Reading a minibinder interface on 3-hydroxyisobutyrate dehydrogenase

The binder covered a mixed surface on 3-hydroxyisobutyrate dehydrogenase from Coriobacteriia: a serine-rich loop, helices bearing both glutamates and hydrophobic side chains, and a loop containing cysteines.

Target sequence: MDKELFDYTAQKVDELLAASSSSEGTLKAAQTWKDAVAGGIDDEALDAQTKLLLDALDEHHTTIDEVIAFASGPARELFGEEAAGQLLVHQQERKAEGARYCDCAACTAAQELLARHGRPVL

Starting minibinder, 90 residues: NIKLRKFRRYLRRTIRRILRRKGLERLREEFNRLIDKVVEEGERSKELMEEAFRELFRYAEENLGNYSSKSDPEVARAFKSIRFFIYHFQ

In silico complex, binder last:
């Protein structure tokens, strides 16, 4: 992994750890990567740890369809019909414009990191 | 707070359904205590609610077995919905 990609990855790991919207699975993976790097690892171990990180982000990030499902279901009970309807319309508009993921800080950082490593972000 | 009372009801119902499906109904009282803590802290601040939620989530990770969107989508969706509520609260 070249220096520029490594620095980018480390920055996104810090963003994931700081984001209040990060899932526990995301936090665990980000912390594990950071701890491994801080302990000193060779290039092969770094590539292995980075693969594990990216695999975890794929598993735990939130799709636009999951946000739409929340808005059309549980959000109605939790926030009321008007607020849930506004969220639903907003996310449907985002999807129509090509968005594929939730726009929270954790999901944005995860998507950016996956894309920088050339992973499909589906 | 009406939103927090609805959130507690949603959490208790959702967690109970998951526990019944997994044969883990014996854990209901501890989950309810942790849920009540999330709601109680949420009356004070969003930051405290998030801290209490991480405790609830860690307990779930330790006691519900491995789950993910692939291995147990119902559990994964439930906790994503909880996170969506907290993210959008206040």
């Amino acid at each position: 992994m070249d220096k520029e990609l490594f620095d980018y990855t480390a920055q996104k790991v810090d963003e994931l750890l700081a984001a209040s919207s990060s899932s526990e699975g995301t936090l665990k993976a980000a912390q594990t990567w950071k701890d491994a790097v801080a302990g000193g690892i060779d290039d092969e171990a770094l590539d292995a740890q980075t693969k594990l990180l990216l695999d975890a982000l794929d598993e735990h990030h939130t799709t636009i369809d999951e946000v739409i499902a929340f808005a059309s279901g549980p959000a109605r009970e939790l926030f009321g019909e008007e607020a849930a309807g506004q969220l639903l319309v907003h996310q449907q508009e985002r999807k129509a414009e090509g968005a594929r993921y939730c726009d929270c800080a954790a999901c944005t950082a995860a998507q950016e990191l996956l894309a920088r490593h050339g992973r499909p972000v589906l | 707070n009406i939103k927090l009372r609805k959130f507690r009801r949603y959490l208790r119902r959702t967690i109970r359904r998951i526990l019944r499906r997994k044969g883990l109904e014996r854990l209901r009282e501890e989950f309810n205590r942790l849920i009540d803590k999330v709601v109680e802290e949420g009356e004070r601040s969003k930051e405290l609610m998030e801290e209490a939620f991480r405790e609830l989530f860690r307990y779930a990770e330790e006691n519900l077995g491995n789950y993910s969107s692939k291995s147990d989508p119902e559990v994964a969706r439930a906790f994503k919905s909880i996170r969506f509520f907290i993210y959008h609260f206040q």

The binder's first helix lay against the target's Pro74, Glu77 and Leu78, and its third against Ser20 and Glu24. Its fourth helix ran across the target's Glu66, Val67, Phe70 and Phe79. Each design was made from the best so far, the incumbent, and compared with it. All structures and binding effects were computed rather than measured, and may be mistaken.

The first design carried F84R, in the fourth helix, and scored below the start. Phe84 had rested on the target's Thr62, Val67 and Phe70, whereas the arginine variant could not be placed reliably. A charge probably suited this largely nonpolar patch poorly.

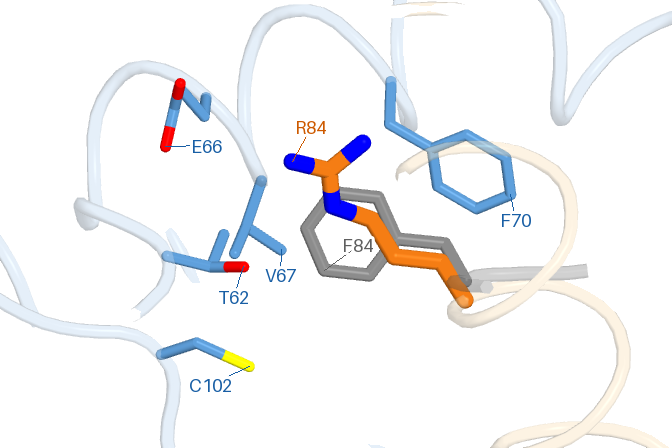
F84R is shown near the target's Thr62, Val67 and Phe70, with the old side chain gray, the new one orange and target residues blue. These views use one predicted model apiece and draw its polar contacts as dashes; a bond that most other predictions lack is treated as absent in the text.

S69T, in the loop before the fourth helix, left the modelled interaction essentially unchanged. Ser69 had only grazed the target's Glu59 and Glu66, and threonine merely brushed Glu24. Neither small side chain seemed to contribute much, and the start remained the incumbent.

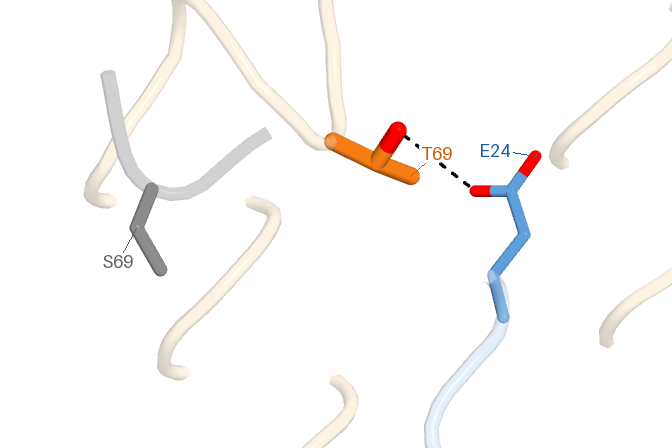
S69T is shown near the target's Glu24, with the old binder laid onto the new pose.

With F84K, the modelled interaction got weaker. Lysine replaced the ring that had met the target's Thr62, Val67 and Phe70, and again no dependable pose emerged. This supported the inference that the patch disfavored positive charge, and the edit was dropped.

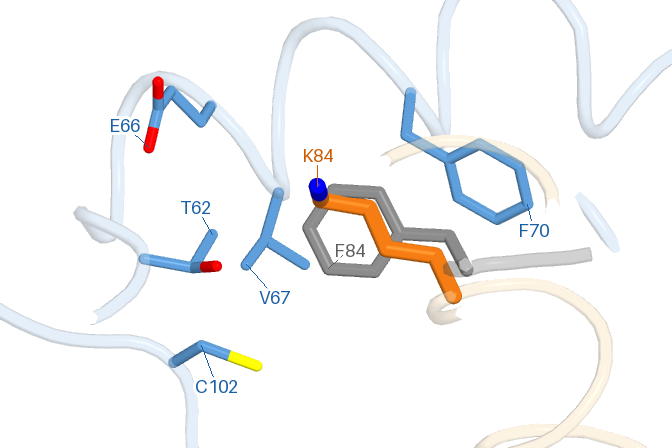
F84K is shown near the target's Thr62, Val67 and Phe70.

F57E, in the third helix, scored above the start and gave a new incumbent. Phe57 had simply leaned on the target's Glu24; glutamate also reached Ser23 and hydrogen-bonded to the Glu24 backbone. The binder's Arg54 gained hydrogen bonds to the backbone of the target's Ala19 and Ser22, and its Arg58 met Glu24. This polar network apparently outweighed the cost of bringing like charges together.

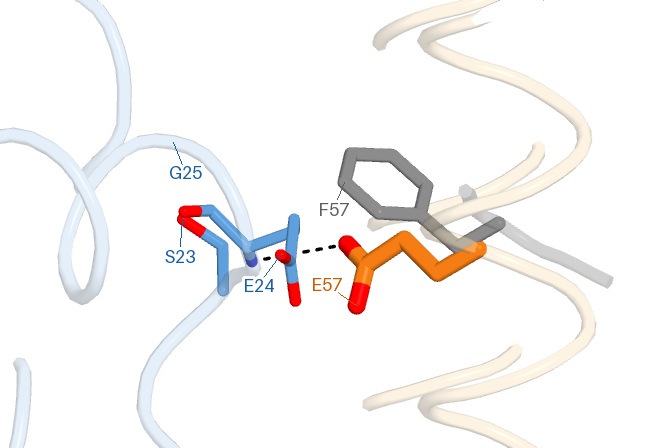
F57E is shown beside the target's Ser23, Glu24 and Gly25.

The design with Y87N, in the fourth helix, scored level with the incumbent and was set aside. Asparagine touched the target's Ser21 just as tyrosine had, suggesting that this contact did not need an aromatic ring.

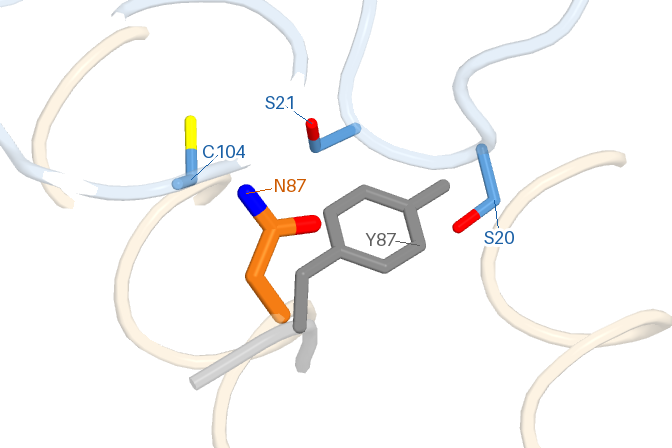
Y87N is shown near the target's Ser20, Ser21 and Cys104.

R83G, a turn earlier in that helix, weakened the modelled interaction. Arg83 had lain along the target's Ser21 and Ser23, while glycine made no lasting contact. Both the missing side chain and glycine's tendency to loosen helices could have mattered, and arginine stayed.

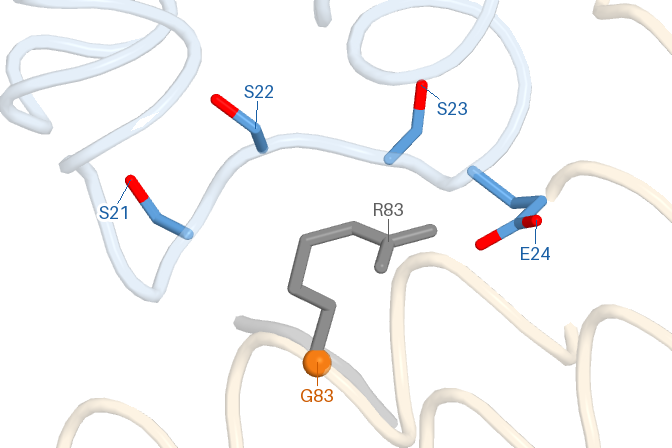
R83G is shown beside the target's Ser21, Ser22, Ser23 and Glu24.

In the first helix, Y10R made no appreciable difference. Arginine preserved tyrosine's contacts with the target's Pro74 and Leu78 and added a salt bridge to Glu77. Such a pair may gain little when both charges are already well solvated by water. The incumbent kept Tyr10.

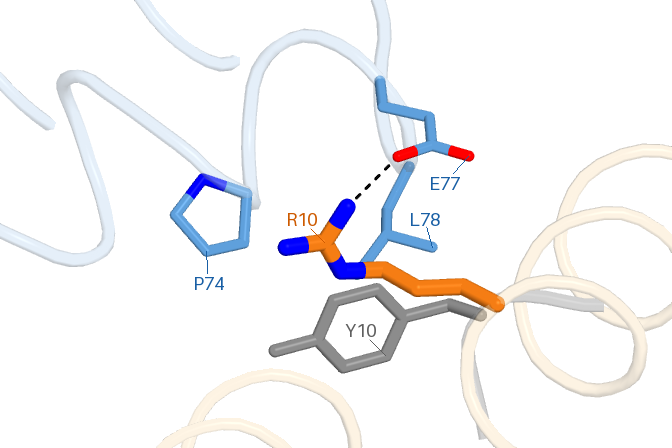
Y10R is shown with the target's Pro74, Glu77 and Leu78.

Y87H scored about the same as the incumbent and was not retained. Histidine lay against the target's Cys104 where tyrosine had met Ser21, so one modest contact seems to have been traded for another.

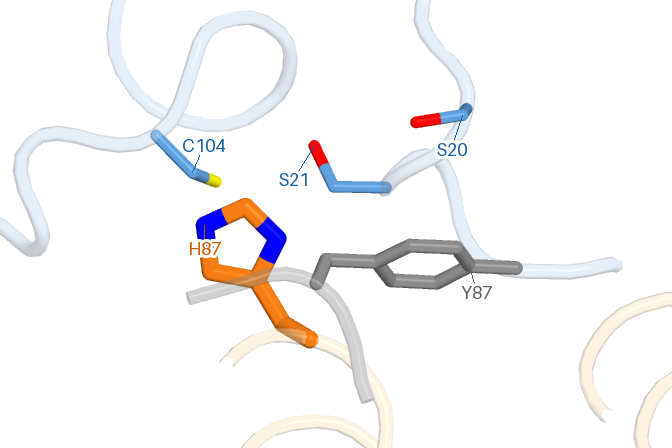
Y87H is shown near the target's Ser20, Ser21 and Cys104.

The next design combined E57F with H88Y, in the fourth helix, and the modelled interaction held steady. Restoring phenylalanine removed the hydrogen bond to the target's Glu24 backbone, and the binder's Arg54 lost its bonds to Ala19 and Ser22. Meanwhile Tyr88 reached the target's Val67 and Leu87 and hydrogen-bonded to Asp103, where the incumbent's histidine had no stable contact. A gain there may have offset the reversal, but H88Y was never tested alone. Neither edit was kept.

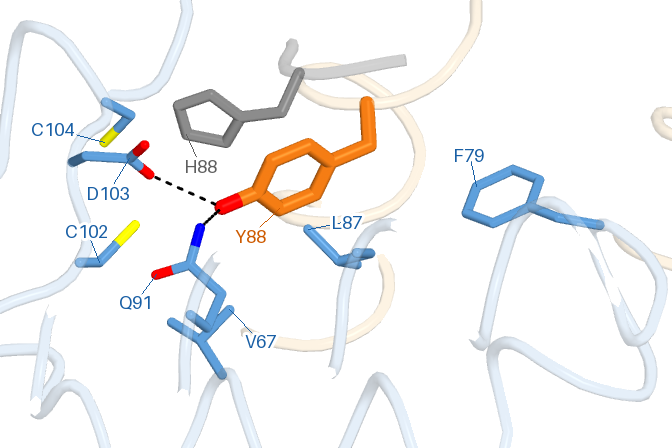
H88Y is shown among the target's Val67, Phe79, Leu87 and Asp103.

S69Y scored below the incumbent and was discarded. Tyrosine settled against the target's Glu66, which serine had only skimmed, but the binder's Arg54, Arg58 and Arg83 lost contacts with the target's Ala19, Glu24 and Ser21, respectively. Fitting a bulky ring into this loop may have shifted the binder.

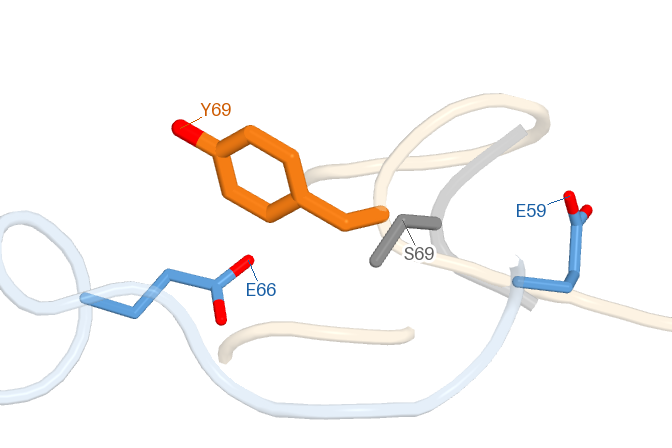
S69Y is shown beside the target's Glu59 and Glu66.

After E50Q, in the third helix, the modelled interaction was much as before. Glutamate had rested on the target's Ser20, and glutamine scarcely reached it. The negative charge there appeared dispensable, though the incumbent retained it.

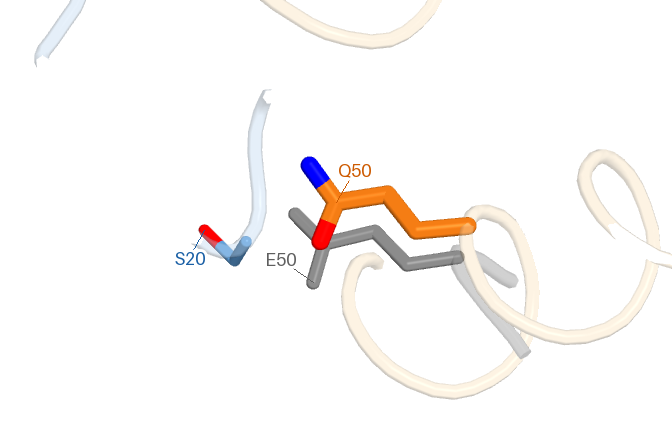
E50Q is shown near the target's Ser20.

S81Y, in the fourth helix, made the modelled interaction stronger and joined F57E in the incumbent. Serine had touched only the target's Phe70, while tyrosine spanned Phe70 and Pro74. Aromatic side chains stack well against both kinds of ring, so broader coverage of this nonpolar surface was the likely benefit.

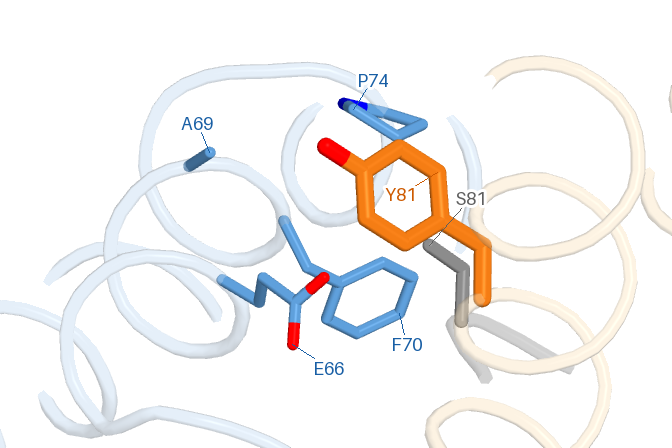
S81Y is shown with the target's Ala69, Phe70 and Pro74.

The design carrying L64M, in the third helix, roughly tied with the incumbent and went no further. Neither leucine nor methionine held a contact with the target, so this conservative swap probably had little to act on.

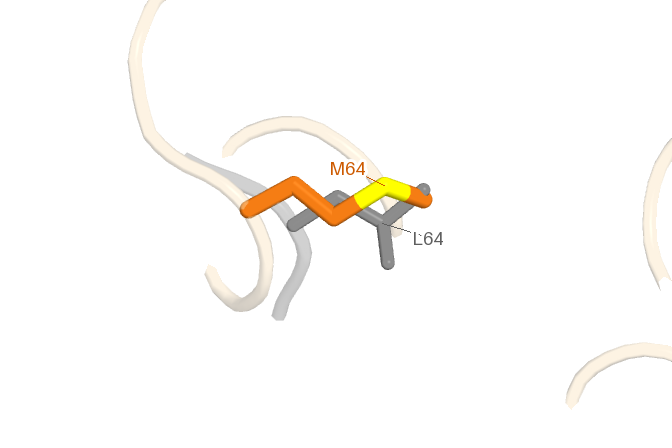
L64M is shown with no target residue close enough to draw.

With K80L, in the fourth helix, the design scored below the incumbent. Lys80 had formed a salt bridge with the target's Glu66 and a hydrogen bond to the His61 backbone. Leucine touched the target's Thr62 and Glu66 but could make neither polar link, and nonpolar contact apparently did not compensate. Lysine stayed.

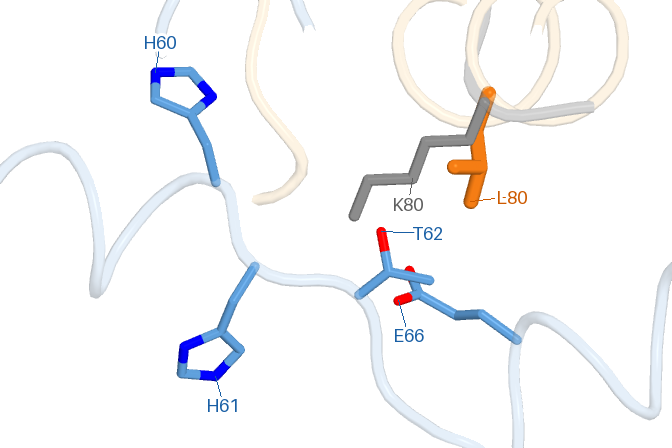
K80L is shown beside the target's His61, Thr62 and Glu66.

R83T gave a weaker modelled interaction and was rejected. Threonine kept arginine's contact with the target's Ser21 but not with Ser23, and the binder's Glu57 lost both Ser23 and its bond to the Glu24 backbone. Together with the glycine result, this suggested that position 83 needed reach.

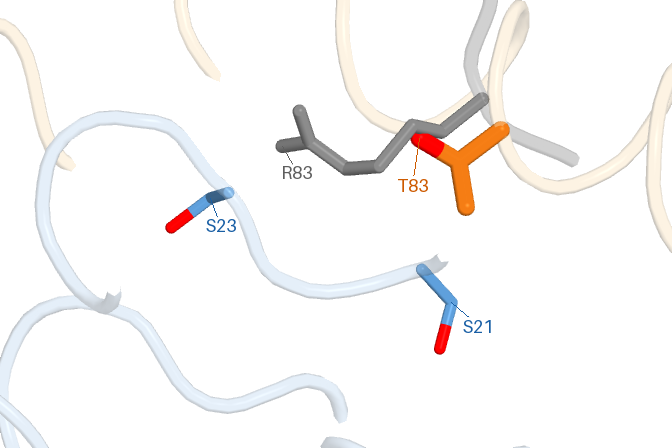
R83T is shown near the target's Ser21 and Ser23.

R54E, in the third helix, came together with S69R, and the design scored far below the incumbent. Arg54 had hydrogen-bonded to the backbone of the target's Ser20 and Ser22 and lain against Leu27; glutamate, which cannot donate such bonds, only brushed Glu24. Arg69, unlike the loosely placed serine, bonded to the backbone of the target's Asp58, Glu59 and His61 and paired with Glu66. Losing Arg54 was a plausible cause, but a large residue at position 69 had fared poorly before, so the blame could not be assigned. Both edits were dropped.

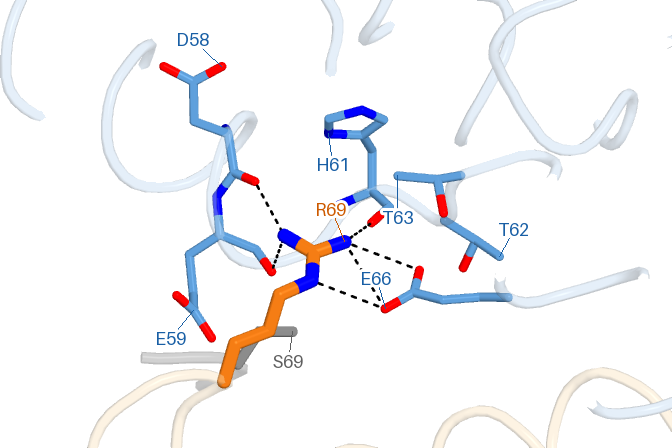
S69R is shown with the target's Asp58, Glu59, His61 and Glu66.

K3I, in the first helix, was paired with E61W, in the third, and the modelled interaction got stronger. Isoleucine met the target's Phe79 as lysine had, but without a charge. Glu61 had touched the target's Glu24 and hydrogen-bonded to the Gly25 backbone; tryptophan gave up that bond and spread over Glu24, Gly25, Lys28 and His60. Wider coverage, less negative charge beside Glu24 or a greasier partner for Phe79 could each have helped. Both edits entered the incumbent, their separate effects unknown.

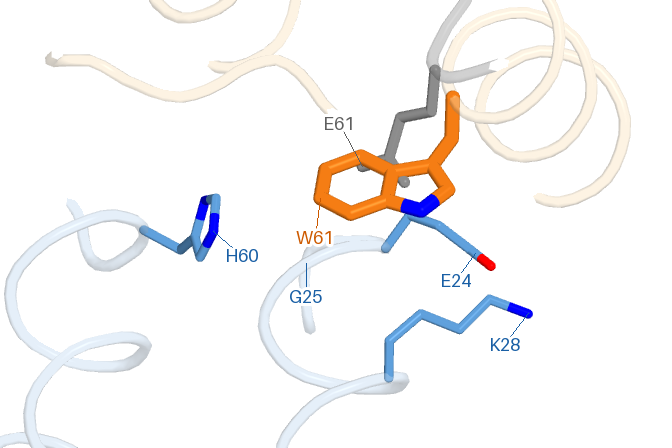
E61W is shown among the target's Glu24, Gly25, Lys28 and His60.

F84L scored far above the incumbent and was kept. Leucine sat on the target's Thr62, Val67 and Phe70 as phenylalanine had, while contact with the target's Cys102 passed to the binder's Tyr87. A smaller, branched hydrophobic side chain may have fitted more comfortably, although these contacts did not explain the size of the gain.

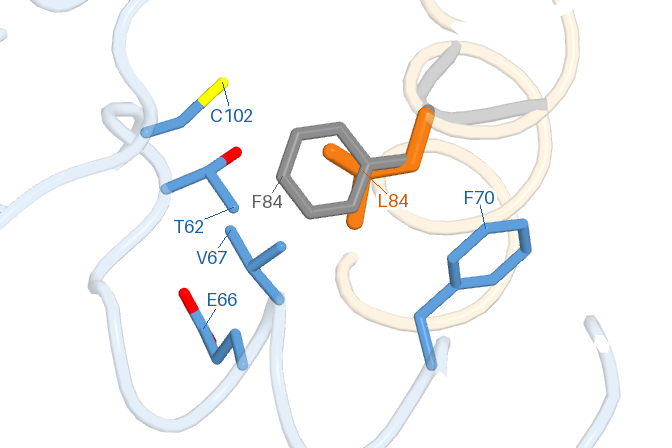
F84L is shown near the target's Thr62, Val67, Phe70 and Cys102.

That design was the best overall. It carried K3I, F57E, E61W, S81Y and F84L, scored far above the start and had a confidently predicted interface.

Its sequence: NIILRKFRRYLRRTIRRILRRKGLERLREEFNRLIDKVVEEGERSKELMEEAFRELERYAWENLGNYSSKSDPEVARAFKYIRLFIYHFQ

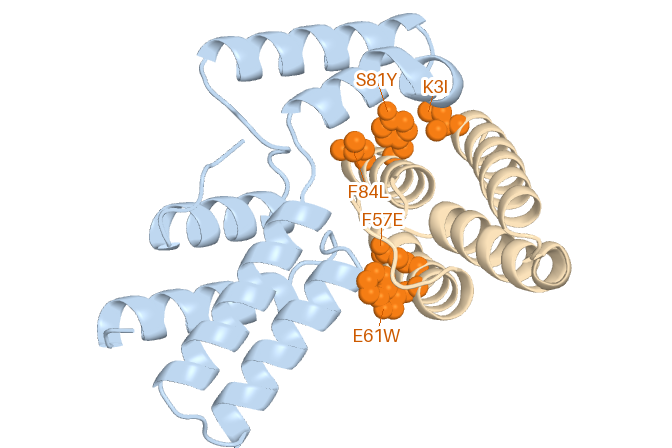
The whole final complex is shown with the target pale blue, the binder pale orange and side chains that differ from the start as orange spheres.

The predictions favored a hydrophobic center on the binder's fourth helix, with Leu84 on the target's Thr62, Val67 and Phe70, and Tyr81 across Phe70 and Pro74. Beside it they favored long, basic side chains: Lys80 for the target's Glu66 and His61 backbone, and Arg83 for its serine loop. On the third helix, Glu57 was preferred to phenylalanine and, with Arg54, bonded to the target's backbone in and beside that loop. The binder's Trp61 and Ile3 were supported only as a pair.

Binder positions 10, 50, 64 and 87 tolerated the edits tried without gaining from them. The predictions argued against a positive charge at 84, a short side chain at 83, leucine at 80 and tyrosine at 69, and most strongly against combining glutamate at 54 with arginine at 69.